User: The site on this YbaB/EbfC DNA-binding family protein from Actinoplanes mixes nonpolar helix surface with arginines and acidic side chains. How can an antibody Fv suit both kinds of chemistry?

Target: MRFDVDDPMRSFQARVEESAQRTLRFSAALEAIEATGRAPGGEVSVRVNSAGGLADLRFHPEADRLSLDELARLVVETTHRAQGRLAEHVGELVASVYGSDSGTAALINEAYAKRYPKPAVDEENRR

Starting antibody: VH: QVQLVQSGAEVKKPGASVKVSCKASGYSIAGLAIHWVRQAPGQGLEWMGYIIPVVSITKYNEKFKGKATMTSDTSASTAYMELSSLRSDDTAVYYCARAEKILRPAEYWGQGTTVTVSS VL: DIVMTQSPSTLSASVGDRVTITCKASQSVEYDLAWYQQKPGKAPKLLISDADSLQSGVPSRFSGSGSGTEFTLTISSLQPDDFATYFCQQYLKTPYTFGQGTKLEIK

Predicted complex (target, then binder):
């Protein structure tokens, strides 16, 4: 089926409106997403908001054995872990809103993957 | 105080449909995930899926795809689950539940809706 | 699907006992593990999130531990109010599966 030749502007406006509504819904759903991360040894918990910002930070008793330098590094690594999880959750939402194969989905997923890369392998983090 | 209030018990014959409602009181369900969990008599809990009302996005446990349909009415702060082509093994208590954020375990649970399917 | 297996299925204990319920996951769920308590005719109540974080209002005799594939719920000194069925749930990956439950009964 092709566009209605007698009223092509209505067909175009309908497509624009559908795209805009989808984008607004995606933005609203993003605000409800957060992610958490936990250090492999359990020393640190973080929570990141939908923008990837640190929203909460908690130290557990296991942290008492760490120097301040070790703790600082672990906080950063744990935050990156949570941000990687956020990017994964955003990817799932994007697939639901835009479809897995859409160009819009690919752009959003690429932006989040670039901004929030997955953290390094855990064995190197144990020091 | 957050409360989820579900519709009352239903008795249905095989082949019928039932629609269970879950109304939030105290605040809006916009921006939240509403989960549905079933519990057959004497059995454990089964996660059925969730709906994110603001975007009407659903994620179903594959076991219930085609059986359950989740919808919502954000202006009424109400989520719905419809069960179709009911069979006797659909007899269960159906709970709605929510968390403060989409990827968190459910903190608030409705009282449950008993659906009984008998010939 | 990630299969969650609880043991034991039924546990008989007396007031004052220390009890432990185990939950095993078929693959790592990291720390995304919750424990619920359910009494007959009632909805489940969330006790513990993130494997070991007590929810507000939950008595300190409840504790959780574990990560990855093995988790435990411990009640340090059992009280009459604690006789119920307990479920674990993973929330790392959909479907967010529950364990089959552990019924804690008075001996």
């Amino acid at each position: 089926m092709r566009f209605d030749v007698d009223d092509p502007m209505r067909s175009f406006q309908a497509r624009v409106e559908e795209s805009a509504q989808r984008t607004l819904r995606f933005s609203a759903a993003l605000e409800a997403i957060e992610a958490t991360g936990r250090a492999p040894g359990g020393e640190v918990s973080v929570r990141v908001n939908s923008a990837g910002g640190l929203a909460d930070l908690r130290f557990h008793p296991e942290a008492d054995r760490l120097s301040l330098d070790e703790l600082a590094r672990l906080v950063v690594e744990t935050t990156h872990r949570a941000q990687g999880r956020l990017a994964e959750h955003v990817g799932e939402l994007v697939a639901s809103v835009y479809g897995s194969d859409s160009g819009t989905a690919a752009l959003i997923n690429e932006a989040y993957a670039k901004r929030y890369p997955k953290p390094a392998v855990d064995e190197e983090n144990r020091r | 105080q957050v409360q989820l209030v579900q519709s009352g018990a239903e008795v249905k014959k095989p082949g019928a449909s039932v629609k269970v409602s879950c109304k939030a009181s105290g605040y809006s369900i916009a921006g939240l995930a509403i989960h549905w969990v079933r519990q057959a008599p004497g059995q454990g809990l089964e996660w059925m899926g969730y709906i994110i009302p603001v975007v009407s996005i659903t994620k179903y446990n594959e076991k219930f795809k085609g059986k359950a349909t989740m919808t919502s009415d954000t202006s009424a702060s109400t989520a719905y689950m419809e069960l179709s082509s009911l069979r006797s093994d659909d007899t269960a208590v159906y709970y709605c539940a929510r968390a403060e954020k989409i990827l968190r375990p459910a903190e608030y649970w409705g009282q449950g809706t008993t659906v009984t399917v008998s010939s | 699907d990630i299969v969650m297996t609880q043991s034991p299925s039924t546990l008989s204990a007396s007031v004052g006992d220390r009890v432990t319920i185990t939950c095993k996951a078929s693959q790592s769920v990291e720390y995304d593990l919750a424990w619920y308590q359910q009494k007959p005719g009632k909805a489940p109540k969330l006790l513990i999130s993130d494997a070991d974080s007590l929810q507000s209002g939950v008595p300190s005799r409840f504790s959780g531990s574990g990560s990855g594939t093995e988790f435990t719920l411990t009640i340090s000194s059992l009280q009459p109010d604690d006789f119920a069925t307990y479920f674990c749930q993973q929330y790392l990956k959909t479907p967010y599966t529950f364990g089959q439950g552990t019924k804690l009964e008075i001996k």

Model: The heavy chain (HC) starts against the helices, around target A29, A32 and H89, while the light chain (LC) faces target R38 and R85. Numbering runs sequentially along each chain. All structures and binding effects here come from computation rather than measurement. Each design is compared with the parent, the best design so far, and its edits carry forward only if it scores higher.

User: What does D to T at LC position 52 do?

Model: Computed binding drops sharply. LC D52, in CDR-L2, forms a salt bridge with target R38, which neutral threonine cannot do. That may explain the loss, though this design has no reliable pose to inspect.

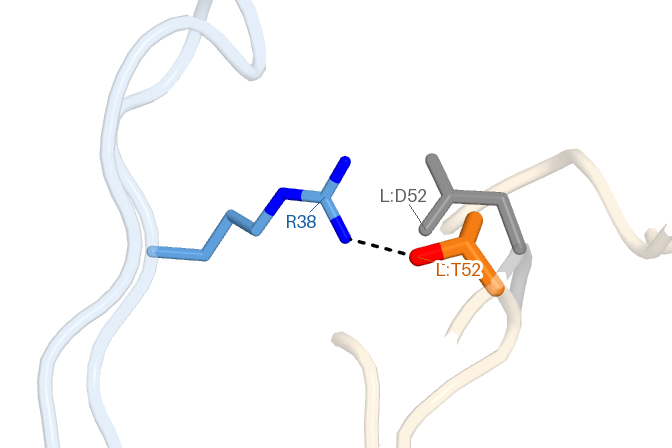
LC D to T at position 52 near target R38, with the old side chain gray, the new one orange and the target blue. The close-ups each come from a single predicted structure, whose polar contacts are dashed; only those that persist from model to model count as bonds in the text.

User: And D to L at LC position 50?

Model: It scores far below the parent. LC D50 only grazes target T36 and R38, and the leucine design cannot be placed with confidence. Such light contacts don't explain so large a loss.

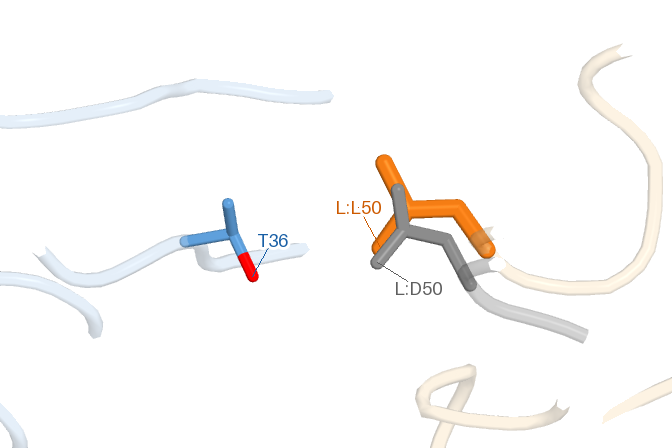
LC D to L at position 50, beside target T36.

User: What about L to Y at HC position 103?

Model: That is a large predicted gain, and it becomes the parent. In CDR-H3, leucine rests against target H89. Tyrosine keeps that contact, reaches target I33 and hydrogen-bonds to E92, although HC I57 loses touch with target V97. A ring with a polar tip seems to suit this partly nonpolar, partly charged spot.

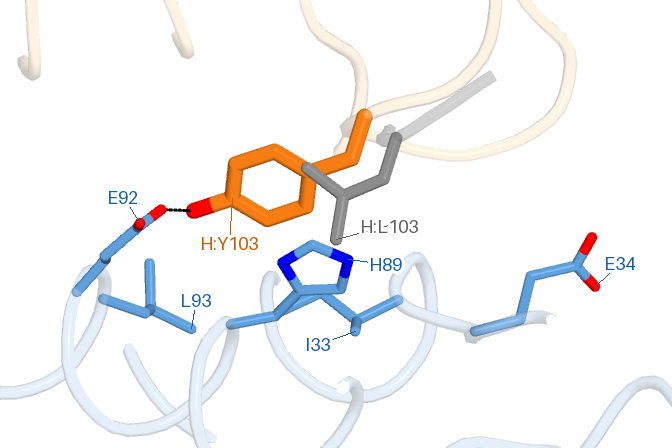
HC L to Y at position 103, among target I33, H89 and E92.

User: Suppose the LC takes D to Q at position 50 and D to K at position 52.

Model: The pair is expected to reduce affinity greatly. LC Q50 stays marginal, while LC K52 lies against target R38 without the old salt bridge. A bridge appears between HC R104 and target E34 but doesn't compensate. Placing a positive charge beside arginine is a plausible cause, though the edits aren't separated.

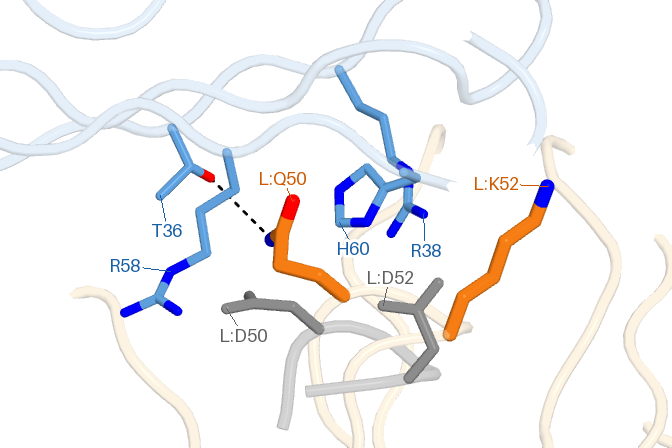
LC D to Q at position 50 and D to K at position 52, near target T36 and R38.

User: How does S to R at LC position 53 fare?

Model: Computed binding is about unchanged. Serine hydrogen-bonds to target R58. Arginine lies against that residue and pairs with target D56, but sits near the positive charges of R47 and R58, so attraction and repulsion may cancel.

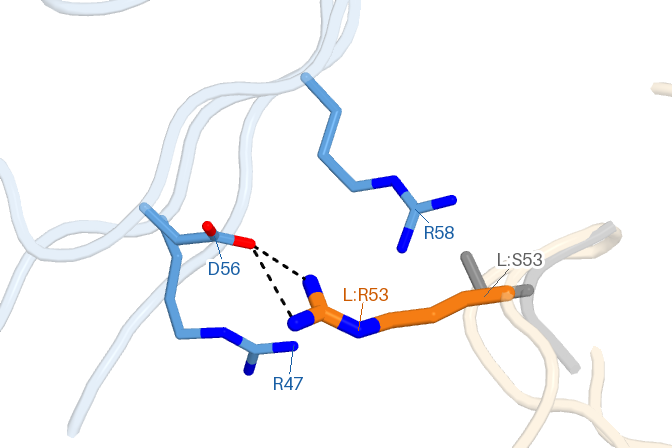
LC S to R at position 53, with target R47, D56 and R58.

User: Take Y to R at HC position 103 with D to N at LC position 32.

Model: Together they are expected to hurt. HC R103 hydrogen-bonds to target H89 and forms a salt bridge with E92, but lacks tyrosine's contact with I33. LC N32 gives up the salt bridge to target R85 and merely brushes T36. Either loss could matter.

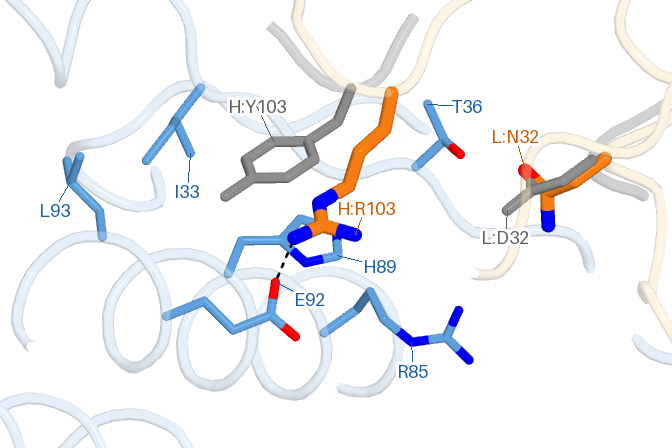
HC Y to R at position 103 and LC D to N at position 32, with target I33, R85, H89 and E92.

User: What of V to P at HC position 55 with K to R at HC position 101?

Model: This design scores below the parent. Proline keeps valine's contacts with target R25 and V97 and adds A29, which HC V54 loses. HC R101 gains a salt bridge with target E34, but drops lysine's contact with A32 and hydrogen bond to the E31 backbone, and approaches positive R47. Neither edit can be blamed alone.

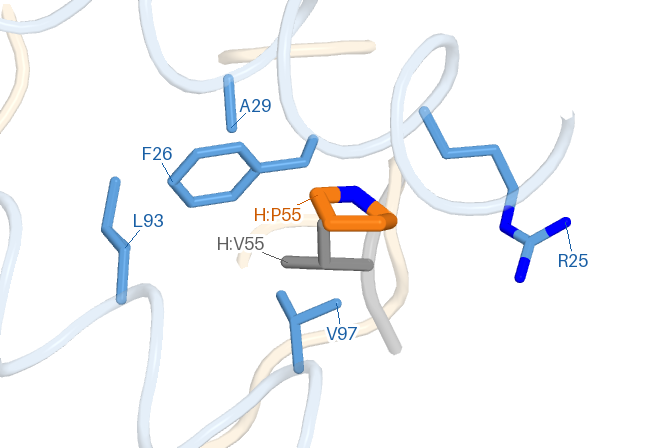
HC V to P at position 55, near target R25, A29 and V97.

User: And R to S at HC position 104?

Model: Computed binding goes down. Arginine only skims target E34 and T36, and serine makes no lasting contact. However, HC I102 loses its backbone hydrogen bond to target A32, and HC Y103 leaves target I33. The arginine may therefore help hold CDR-H3 in position.

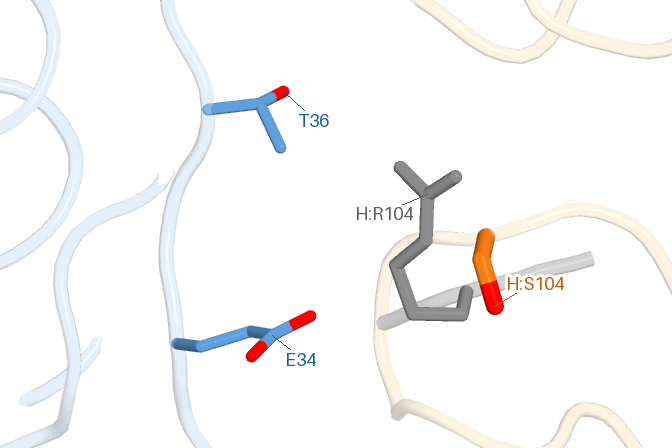
HC R to S at position 104, near target E34 and T36.

User: What happens with S to D at LC position 53?

Model: It scores about level with the parent. A salt bridge to target R58 replaces the hydrogen bond, perhaps gaining no more than it costs to strip water from the charges.

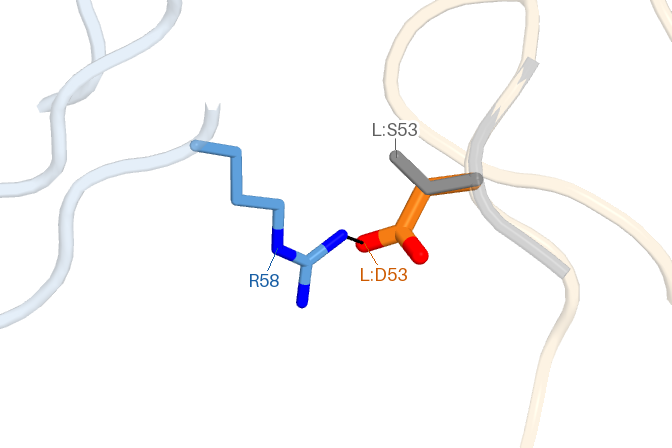
LC S to D at position 53, facing target R58.

User: How about I to V at HC position 57?

Model: This edit is expected to enhance affinity and carries forward. In CDR-H2, isoleucine touches target S96, whereas valine meets both S96 and V97. HC Y103 also gains a hydrogen bond to the target H89 backbone. The smaller side chain may let the loop settle closer to the helix.

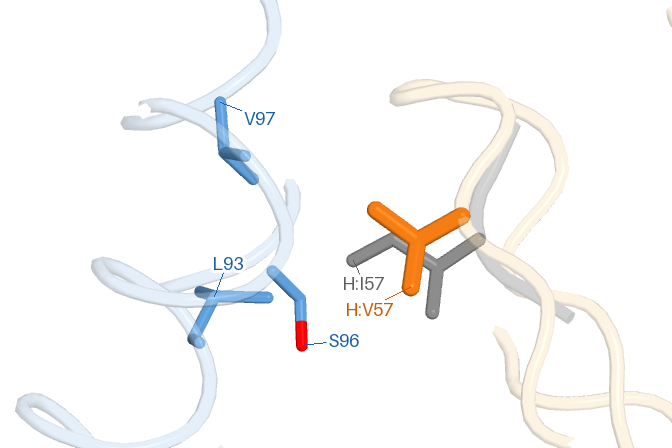
HC I to V at position 57, near target S96 and V97.

User: And E to D at LC position 30?

Model: Predicted binding holds steady. Glutamate forms a salt bridge with target R85, while the shorter aspartate finds no stable partner. That bridge appears dispensable.

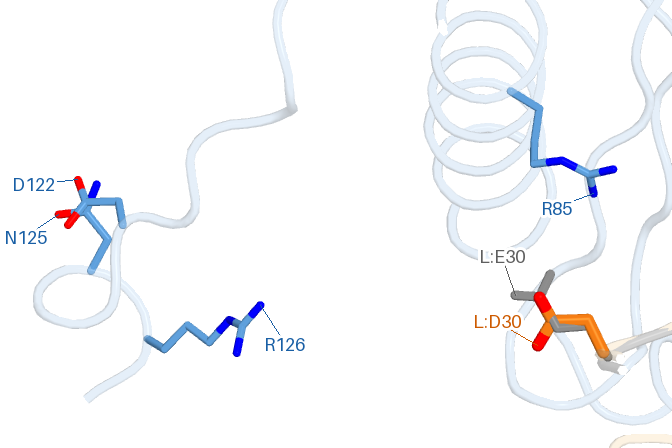
LC E to D at position 30, with target R85 and R126.

User: What does L to W at LC position 92 give?

Model: There is no clear predicted gain or loss. Leucine hardly reaches target R127. Tryptophan lies against target R85 and adds a backbone hydrogen bond to it, while HC R104 pairs with target E34. The added contacts leave the flat result unexplained.

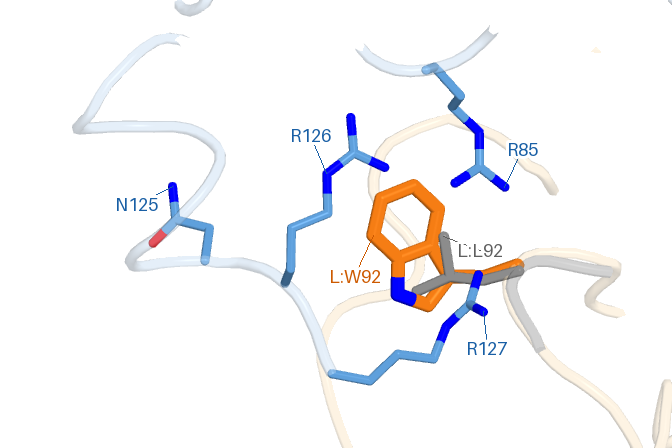
LC L to W at position 92, near target R85 and R127.

User: Consider I to L at HC position 102 with S to R at LC position 53.

Model: Computed binding goes up, and both edits enter the parent. HC L102 keeps the backbone hydrogen bond to target A32 and the packing against A32 and I33, though both it and HC V54 lose target A29. LC S53 has no steady contact in this parent, while arginine pairs with target D56 near R47 and R58. That edit alone makes little difference in an earlier parent, which suggests, without proving, that leucine's shape helps.

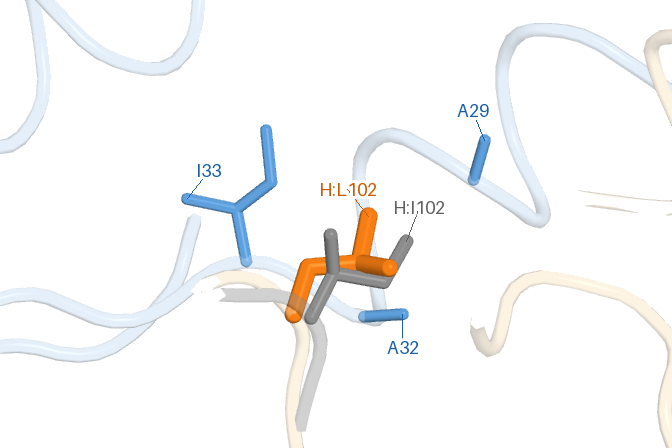
HC I to L at position 102, near target A29, A32 and I33.

User: What about K to R at HC position 101 by itself?

Model: It scores much like the parent. Both side chains lie against target A32 and E34. Arginine adds a salt bridge to E34, and HC I29 reaches target A32, with no evident benefit.

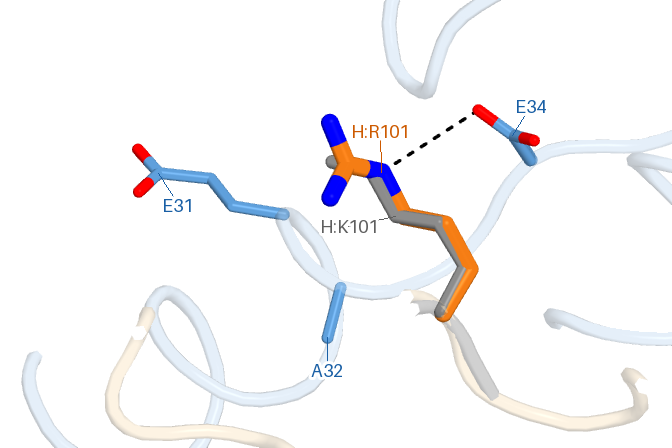
HC K to R at position 101, with target E31, A32 and E34.

User: And L to V at HC position 102?

Model: That brings a predicted loss. Valine retains the backbone bond and packing with target A32 but misses I33. HC V54 regains target A29, and HC Y103 hydrogen-bonds to target E92, without making up the difference. Reaching I33, as leucine and isoleucine both do, seems to matter.

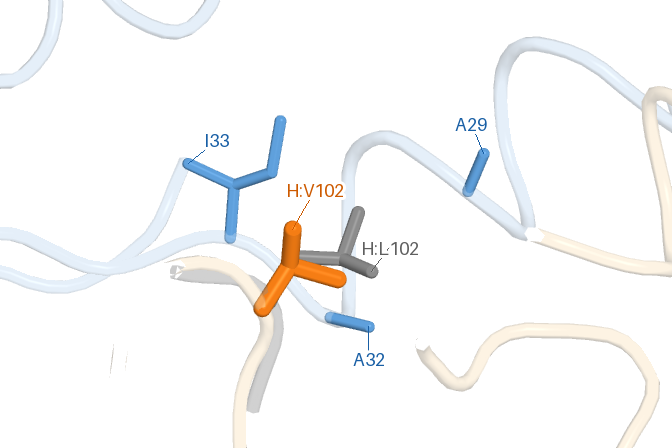
HC L to V at position 102, near target A29, A32 and I33.

User: How does E to D at LC position 30 fare in this parent?

Model: Computed binding hardly moves. The salt bridge to target R85 fades to a glancing contact, again suggesting that it contributes little.

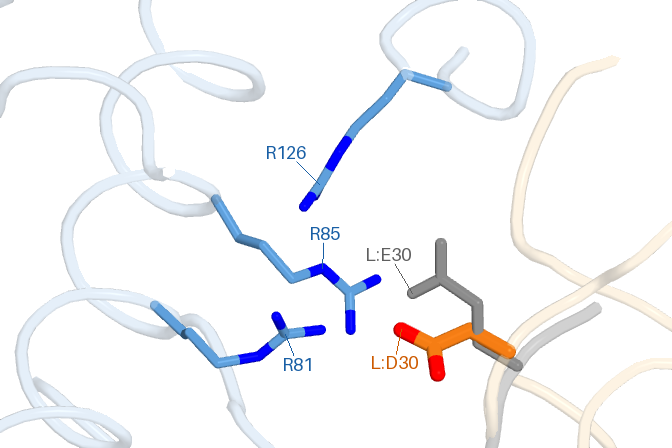
LC E to D at position 30, near target R81, R85 and R126.

User: Which design is best overall?

Model: The one with HC V57, L102 and Y103 and LC R53. It scores far above the start, and its interface is predicted with confidence.

Its sequence: VH: QVQLVQSGAEVKKPGASVKVSCKASGYSIAGLAIHWVRQAPGQGLEWMGYIIPVVSVTKYNEKFKGKATMTSDTSASTAYMELSSLRSDDTAVYYCARAEKLYRPAEYWGQGTTVTVSS VL: DIVMTQSPSTLSASVGDRVTITCKASQSVEYDLAWYQQKPGKAPKLLISDADRLQSGVPSRFSGSGSGTEFTLTISSLQPDDFATYFCQQYLKTPYTFGQGTKLEIK

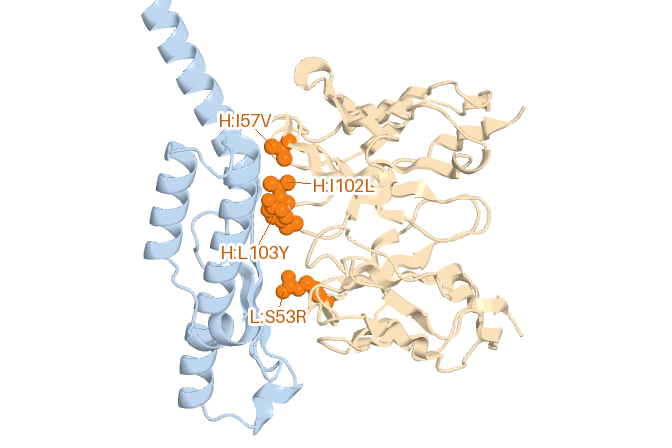
The whole complex, with the target pale blue, the binder pale orange and side chains that differ from the start as orange spheres.

User: So what does this target want from a binder?

Model: The predictions favor nonpolar packing on the helices: tyrosine at HC 103 spanning target I33, H89 and E92, leucine at HC 102 reaching target I33, and compact valine at HC 57 against target S96 and V97. They also favor keeping HC R104, LC D50, LC D52 opposite target R38, and probably LC D32 opposite target R85. HC 101 and LC 30, 53 and 92 tolerate the single edits tried. The changes to avoid are shortening HC 102 to valine or HC 104 to serine and, above all, removing the acids at LC 50 and 52.